The target is PqqD, the pyrroloquinoline quinone biosynthesis peptide chaperone from Pseudomonadota.

Target sequence: MKNTSVTLHSVPRLKPHMRLRLDKVRNVWSIQAPEKMFVLDAPSHAIASRCTGETTVERIVEELHSIFSGADRDTIAEDVISQLQDFVDKGVVEI

Starting nanobody binder, numbered sequentially: QVQLVESGGGLVQPGRSLRLSCAASGYTIKHKYSAWYRQAPGKQRELVASIAPFGYIEYADSVKGRFTISRDNGKNTVYLQMNSLKPEDTAVYYCNVGLFEYWGQGTQVTVSS

A model of the two together, with the target as the first chain:
């Protein structure tokens, strides 16, 4: 059975055993799971760091739109939902 | 199965241009991280250019103003336009999608008189 689909009303949260880590030598963020690691580009890190269980996807889009001002809101929303769905499918984020 | 097919490398004189292409299959590059890395003999692989979600683009300082990364989502292909090539740009260039997840075989770029 596949995981639930991400929507603007979803409230994403990193699962309990997942940690955000910075490799200072490479200056690259990752999500550290017990037996593997998911390396994050800067936009993906910005999304993951907001997966606190306290913020809707819509609010995350609004915040990221203010930070990444060169992209339009619809592009940001599409990319946020796509990335969160990938995190959910990989079992690192719950909604 | 994810496959990355790189093309466009070759031998060129300094000051000339090349355009690298990386056609992906089994992986949709829209919404995802794509990048070009390069590795010269005896050196570590280094980032040349990347394009990430939100249209977020980064370049190595050594190539800014000369190289341009782009993608065509319809062709599922990422490009690197390399202008004003210098001997220091000589390297094997690797396509990467999914931030370190999938790599092409590499294409040689040689800039020499």

All structures and binding effects here are model predictions, not experimental findings.

Problem: What would you expect the binder change A52L to do to binding strength?

Solution: The prediction is stronger binding, so this design becomes the template, the best so far and the basis for further changes. In CDR2, alanine touches target D41 and P43. Leucine initially holds only P43, but may fit it more snugly. Binder K32 also gains contact with target D86.

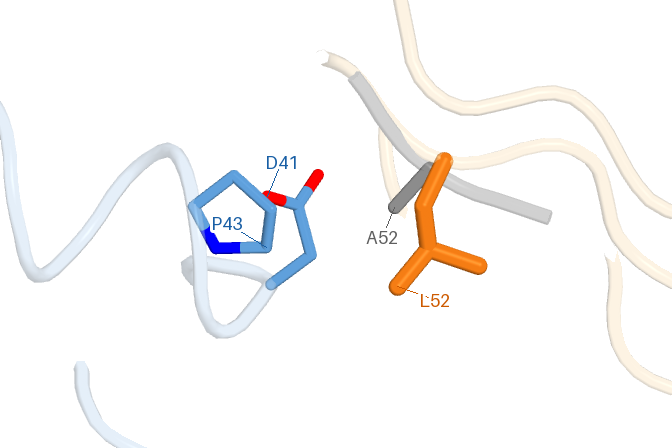
A52L beside target D41 and P43, with the old side chain gray, the new one orange and target residues blue. Here and below, any dashes link polar atoms that lie close in one sampled model; only those that persist from model to model count as bonds in the text.

Problem: In what direction, if any, would P53Q move binding?

Solution: Sharply downward, by prediction. This CDR2 proline rests on target D41 and P43. Glutamine keeps P43 and hydrogen-bonds to target D41, S44 and Q83, but binder Y56 and F100 lose contacts. The new bonds may not repay the cost of drawing a polar group out of water.

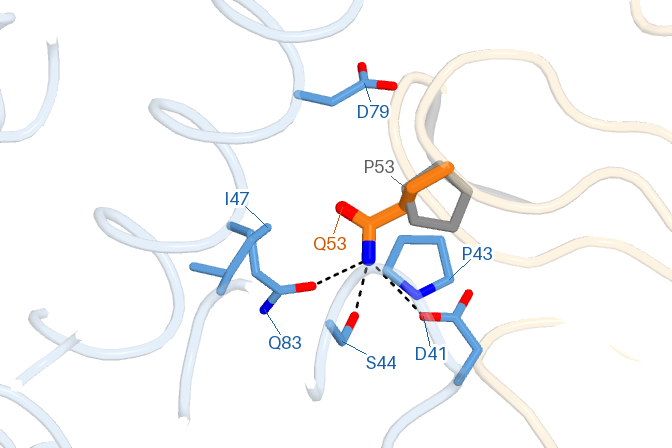
P53Q with target D41, P43, S44 and Q83.

Problem: Would F54Y disrupt binding?

Solution: Yes, severely in the model, which finds no reliable bound arrangement. F54 in CDR2 nestles among target P43, I47, L64, F68, I76, D79 and V80. This largely nonpolar pocket probably cannot accommodate an added hydroxyl.

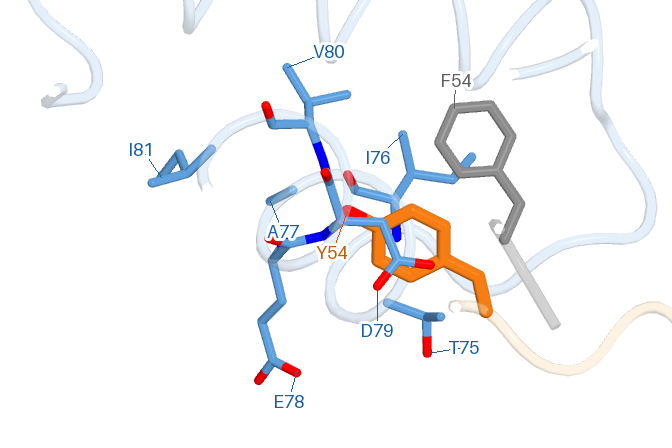
F54Y, overlaid on the earlier pose, with target I76, D79 and V80.

Problem: Do H31Y, Y33L, F54L and G98P make the association less stable?

Solution: Yes, far less stable as computed, with no convincing placement. The design replaces the pocket's phenylalanine, H31 with its hydrogen bond to target D79, and Y33 against target D41. G98 has no steady contact, though proline restricts the backbone. No single change can be blamed.

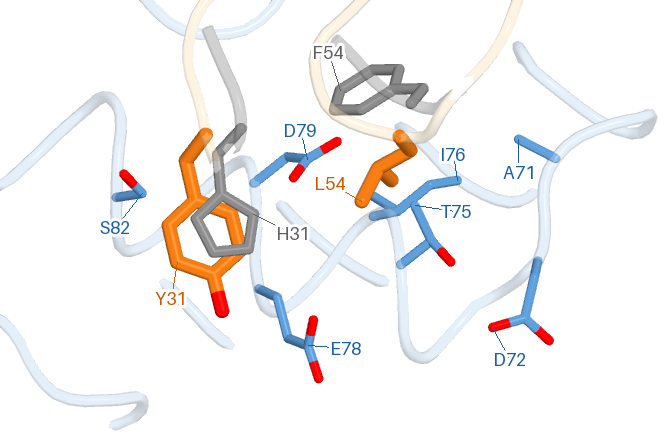
F54L and H31Y, overlaid on the earlier pose, with target I76, E78, D79 and S82.

Problem: What would you expect Y56I and L99I to do to binding?

Solution: Probably strengthen it, and both enter the template. I56 in CDR2 keeps target F68 but gives up A71, while I99 in CDR3 meets target V39, L40 and D41 as leucine does. Binder P53 picks up target D79. The fit may be closer, but neither change is tested alone.

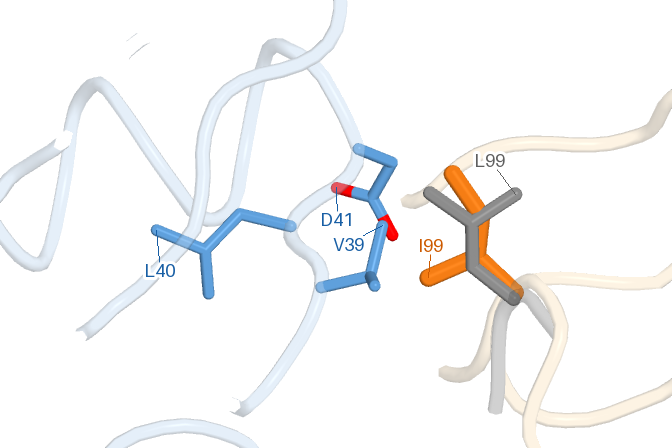
L99I with target V39, L40 and D41.

Problem: Which way, if any, would L52I move binding?

Solution: Steeply downward, the model predicts. Both residues touch target D41 and P43 in this template, so the contacts do not explain the drop. Isoleucine's branching near the backbone may suit the loop poorly.

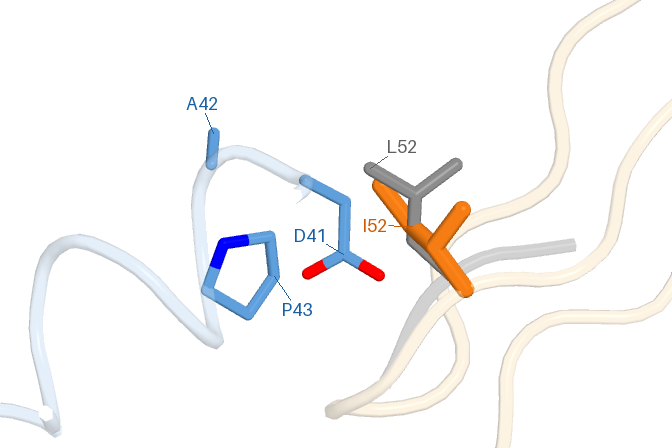
L52I with target D41, A42 and P43.

Problem: Would H31V and Y33S disrupt binding?

Solution: Yes, a major disruption is predicted. In CDR1, V31 keeps target S82 and reaches D86, but loses E78 and the hydrogen bond to D79. The short S33 only grazes target D41. Binder K32 also sits near target K90, where like charges may repel.

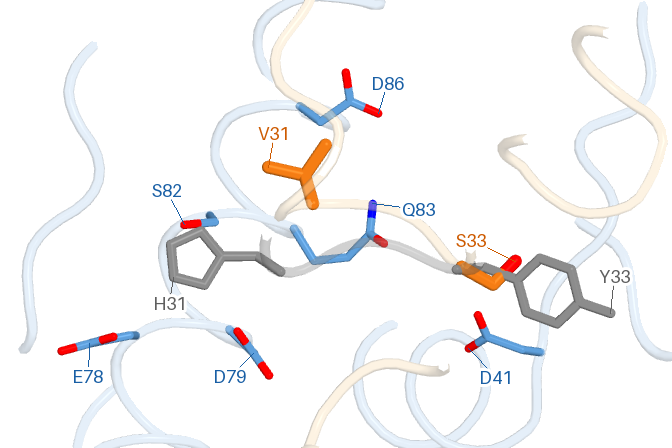
H31V and Y33S with target D41, D79, S82 and D86.

Problem: Do I99Y and F100Y make the association less stable?

Solution: Yes, computed stability falls. Y99 retains target V39, L40 and D41, while Y100 keeps V39 but loses R26. These tyrosines add bulk and hydroxyls to CDR3 without gaining any partner.

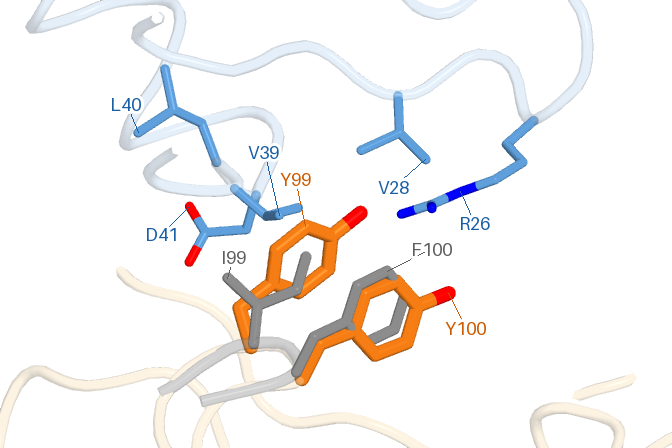
I99Y and F100Y with target R26, V39, L40 and D41.

Problem: What do you expect of Y33R, L52I, P53S and F54L together?

Solution: Much weaker predicted binding, with no dependable pose. The design alters residues lying on target D41 and P43 and removes the pocket's aromatic ring. L52I is costly even alone, so little can be said of the others.

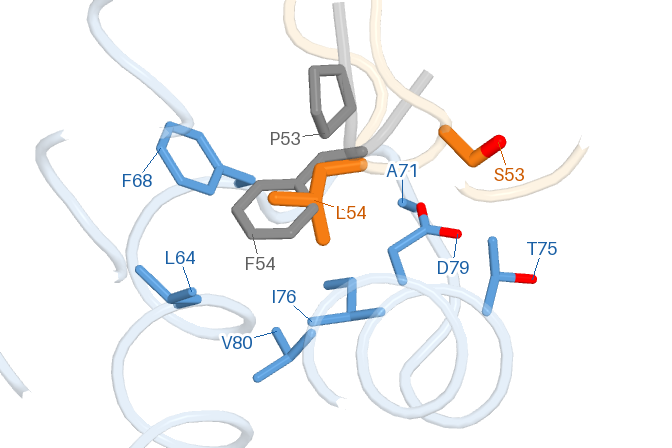
F54L and P53S with target L64, F68, I76, D79 and V80.

Problem: In what direction would F54M and I99L move binding?

Solution: Far downward in the model, which cannot place the binder confidently. Leucine at 99 already serves against target V39, L40 and D41 in earlier templates, so suspicion falls on M54. Its flexible chain may fill the pocket less well than a flat ring.

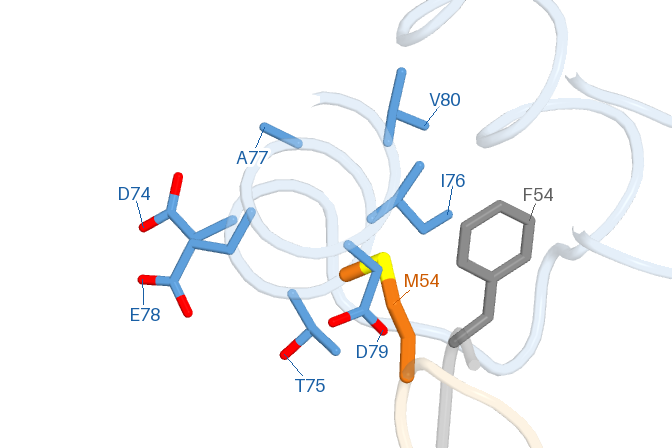
F54M, overlaid on the earlier pose, with target I76, D79 and V80.

Problem: Would K32R, L52G, F54Y and F100Y disrupt binding?

Solution: Yes, predicted binding suffers badly and the pose is uncertain. In the template, K32 hydrogen-bonds to target S82, L52 covers target D41 and P43, and F100 touches target R26 and V39. Changing these may matter, but F54Y could account for the result alone.

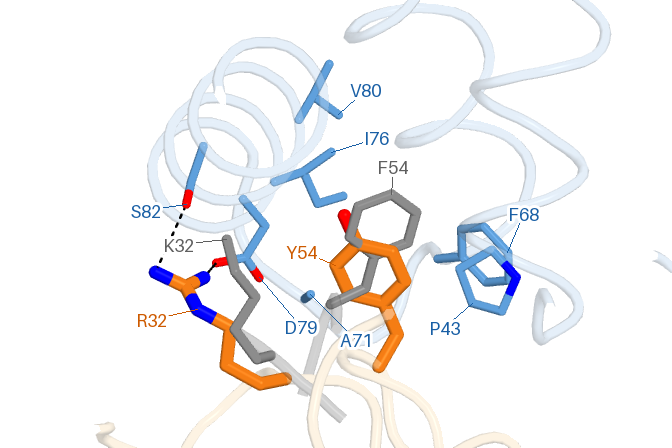
F54Y and K32R with target P43, F68, D79 and S82.

Problem: Do Y33F and I56T make the association less stable?

Solution: Yes, much less by prediction, and no trustworthy complex emerges. F33 lacks tyrosine's hydroxyl near target D41, while T56 offers less nonpolar surface to target F68. Either could be responsible.

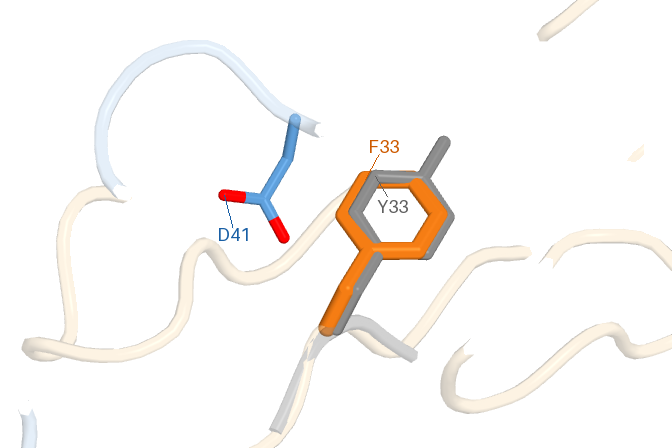
Y33F, overlaid on the earlier pose, with target D41.

Problem: What would you expect E101L to do to binding strength?

Solution: Probably weaken it greatly. E101 in CDR3 forms a salt bridge with target K90, whereas leucine finds no lasting partner. Binder I99 also leaves target V39. Losing the charge pair may contribute, as may leaving a greasy side chain without a contact.

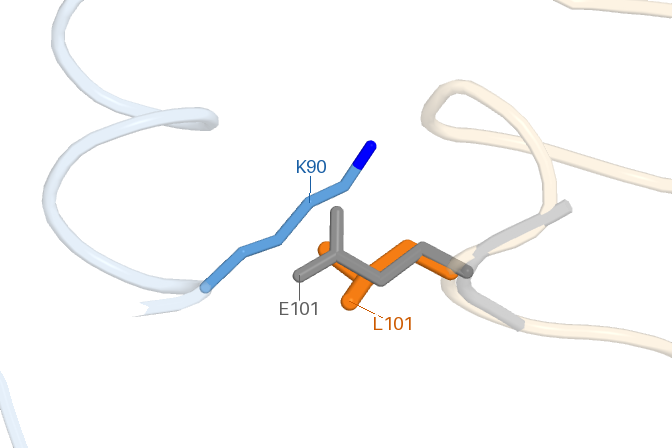
E101L with target K90, the old binder overlaid on the new pose.

Problem: Which way, if any, would L52F move binding?

Solution: Downward, as modelled. Phenylalanine still meets target D41 and P43, and binder K32 gains a salt bridge with target D86. However, binder F100 leaves target V39 and E101 loses its bridge to target K90. The larger ring may shift how the binder sits.

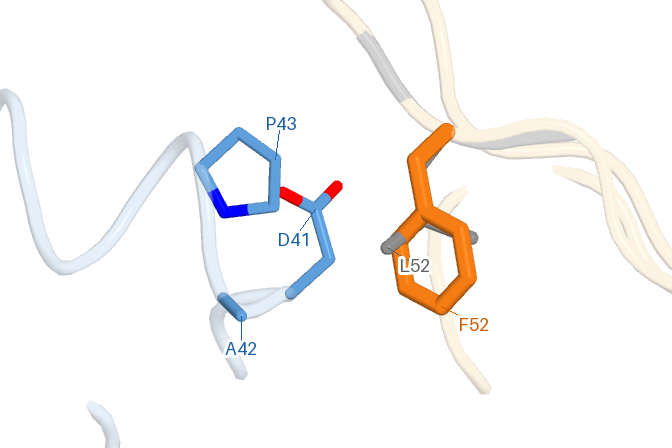
L52F with target D41, A42 and P43.

Problem: Would F54L and I56M disrupt binding?

Solution: Yes, heavily in the prediction, leaving no credible pose. Both original residues touch target F68, and F54 reaches into the pocket beside it. Nonpolar character alone seems insufficient, although the two changes cannot be separated.

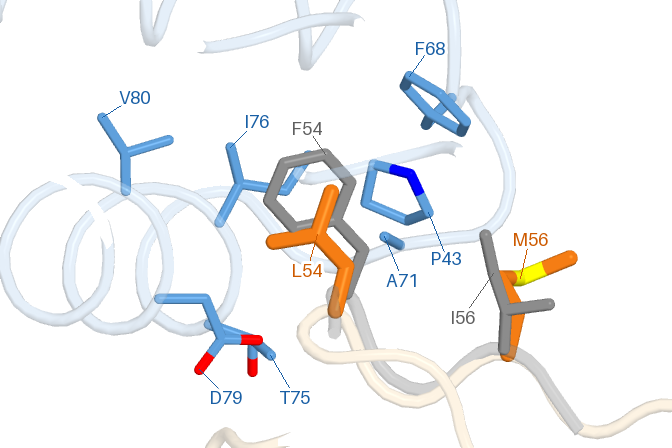
F54L and I56M, overlaid on the earlier pose, with target P43, F68, I76 and V80.

Problem: Do Y33R, P53L, I99L and E101G make the association less stable?

Solution: No, predicted stability rises, and all four enter the template. R33 turns simple contact with target D41 into a salt bridge. L53 keeps target P43 and D79 and trades D41 for Q83. L99 moves from target V39, L40 and D41 to S44, Q83 and F87, suggesting that CDR3 is repositioned.

Binder Y27 and H31 gain hydrogen bonds to target D86 and E78, respectively. G101 gives up the bridge to target K90, so that bridge is dispensable in this setting. The credit belongs to the combination.

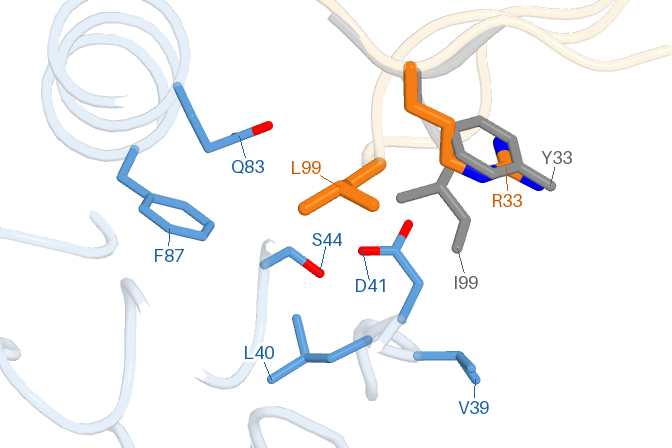
I99L and Y33R with target D41, S44, Q83 and F87, the old binder overlaid on the new pose.

Problem: What would you expect L52I and L53F to do to binding?

Solution: Probably weaken it greatly. I52 keeps target D41 and P43, and F53 adds target S44 and I47. Yet binder H31 loses its backbone hydrogen bond to target S82, and I56 leaves target P43. Since L52I is harmful alone in an earlier template, F53 need not be the cause.

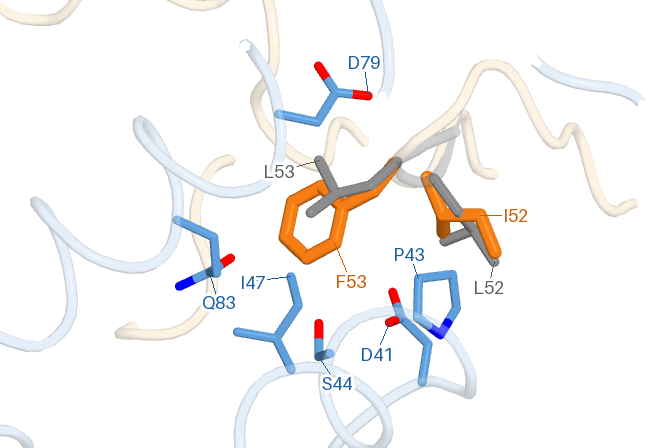
L53F and L52I with target D41, P43, S44, I47 and Q83.

The best design overall carries Y33R, A52L, P53L, Y56I and E101G, with leucine restored at 99. Its interface is confidently modelled, and it is predicted to bind far better than the starting nanobody.

Final sequence: QVQLVESGGGLVQPGRSLRLSCAASGYTIKHKRSAWYRQAPGKQRELVASILLFGIIEYADSVKGRFTISRDNGKNTVYLQMNSLKPEDTAVYYCNVGLFGYWGQGTQVTVSS

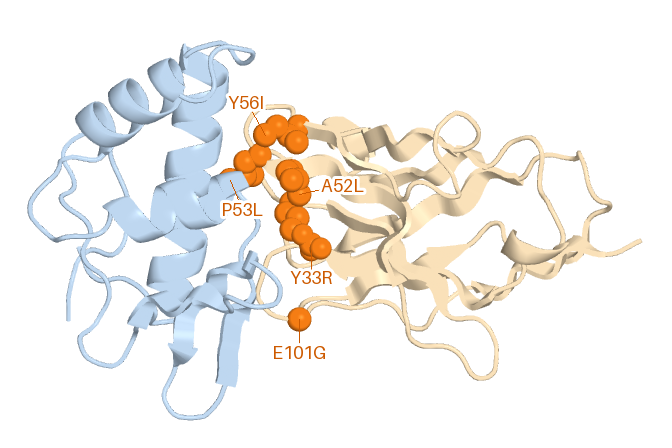
The final complex, with the target pale blue, the binder pale orange and side chains that differ from the start as orange spheres.

The predictions favor a binder anchored by F54 in the target pocket around I47, L64, F68, I76 and V80, with a backbone hydrogen bond to target D79. Around it, they favor nonpolar side chains: leucines at binder 52 and 53 over target P43, and I56 against target F68. In CDR3, L99 and F100 cover target F87, with F100 also reaching target F38 and V92.

The target's acidic rim appears to suit positive charges and hydrogen-bond donors. Binder R33 pairs with target D41, H31 with target E78 and D79, and K32 and Y27 with target D86. Binder Y102 hydrogen-bonds to target K90.

The predictions argue against replacing F54, since every design that does so loses a reliable pose. They also disfavor isoleucine or phenylalanine at binder 52, glutamine at 53, leucine at 101, and paired tyrosines at 99 and 100.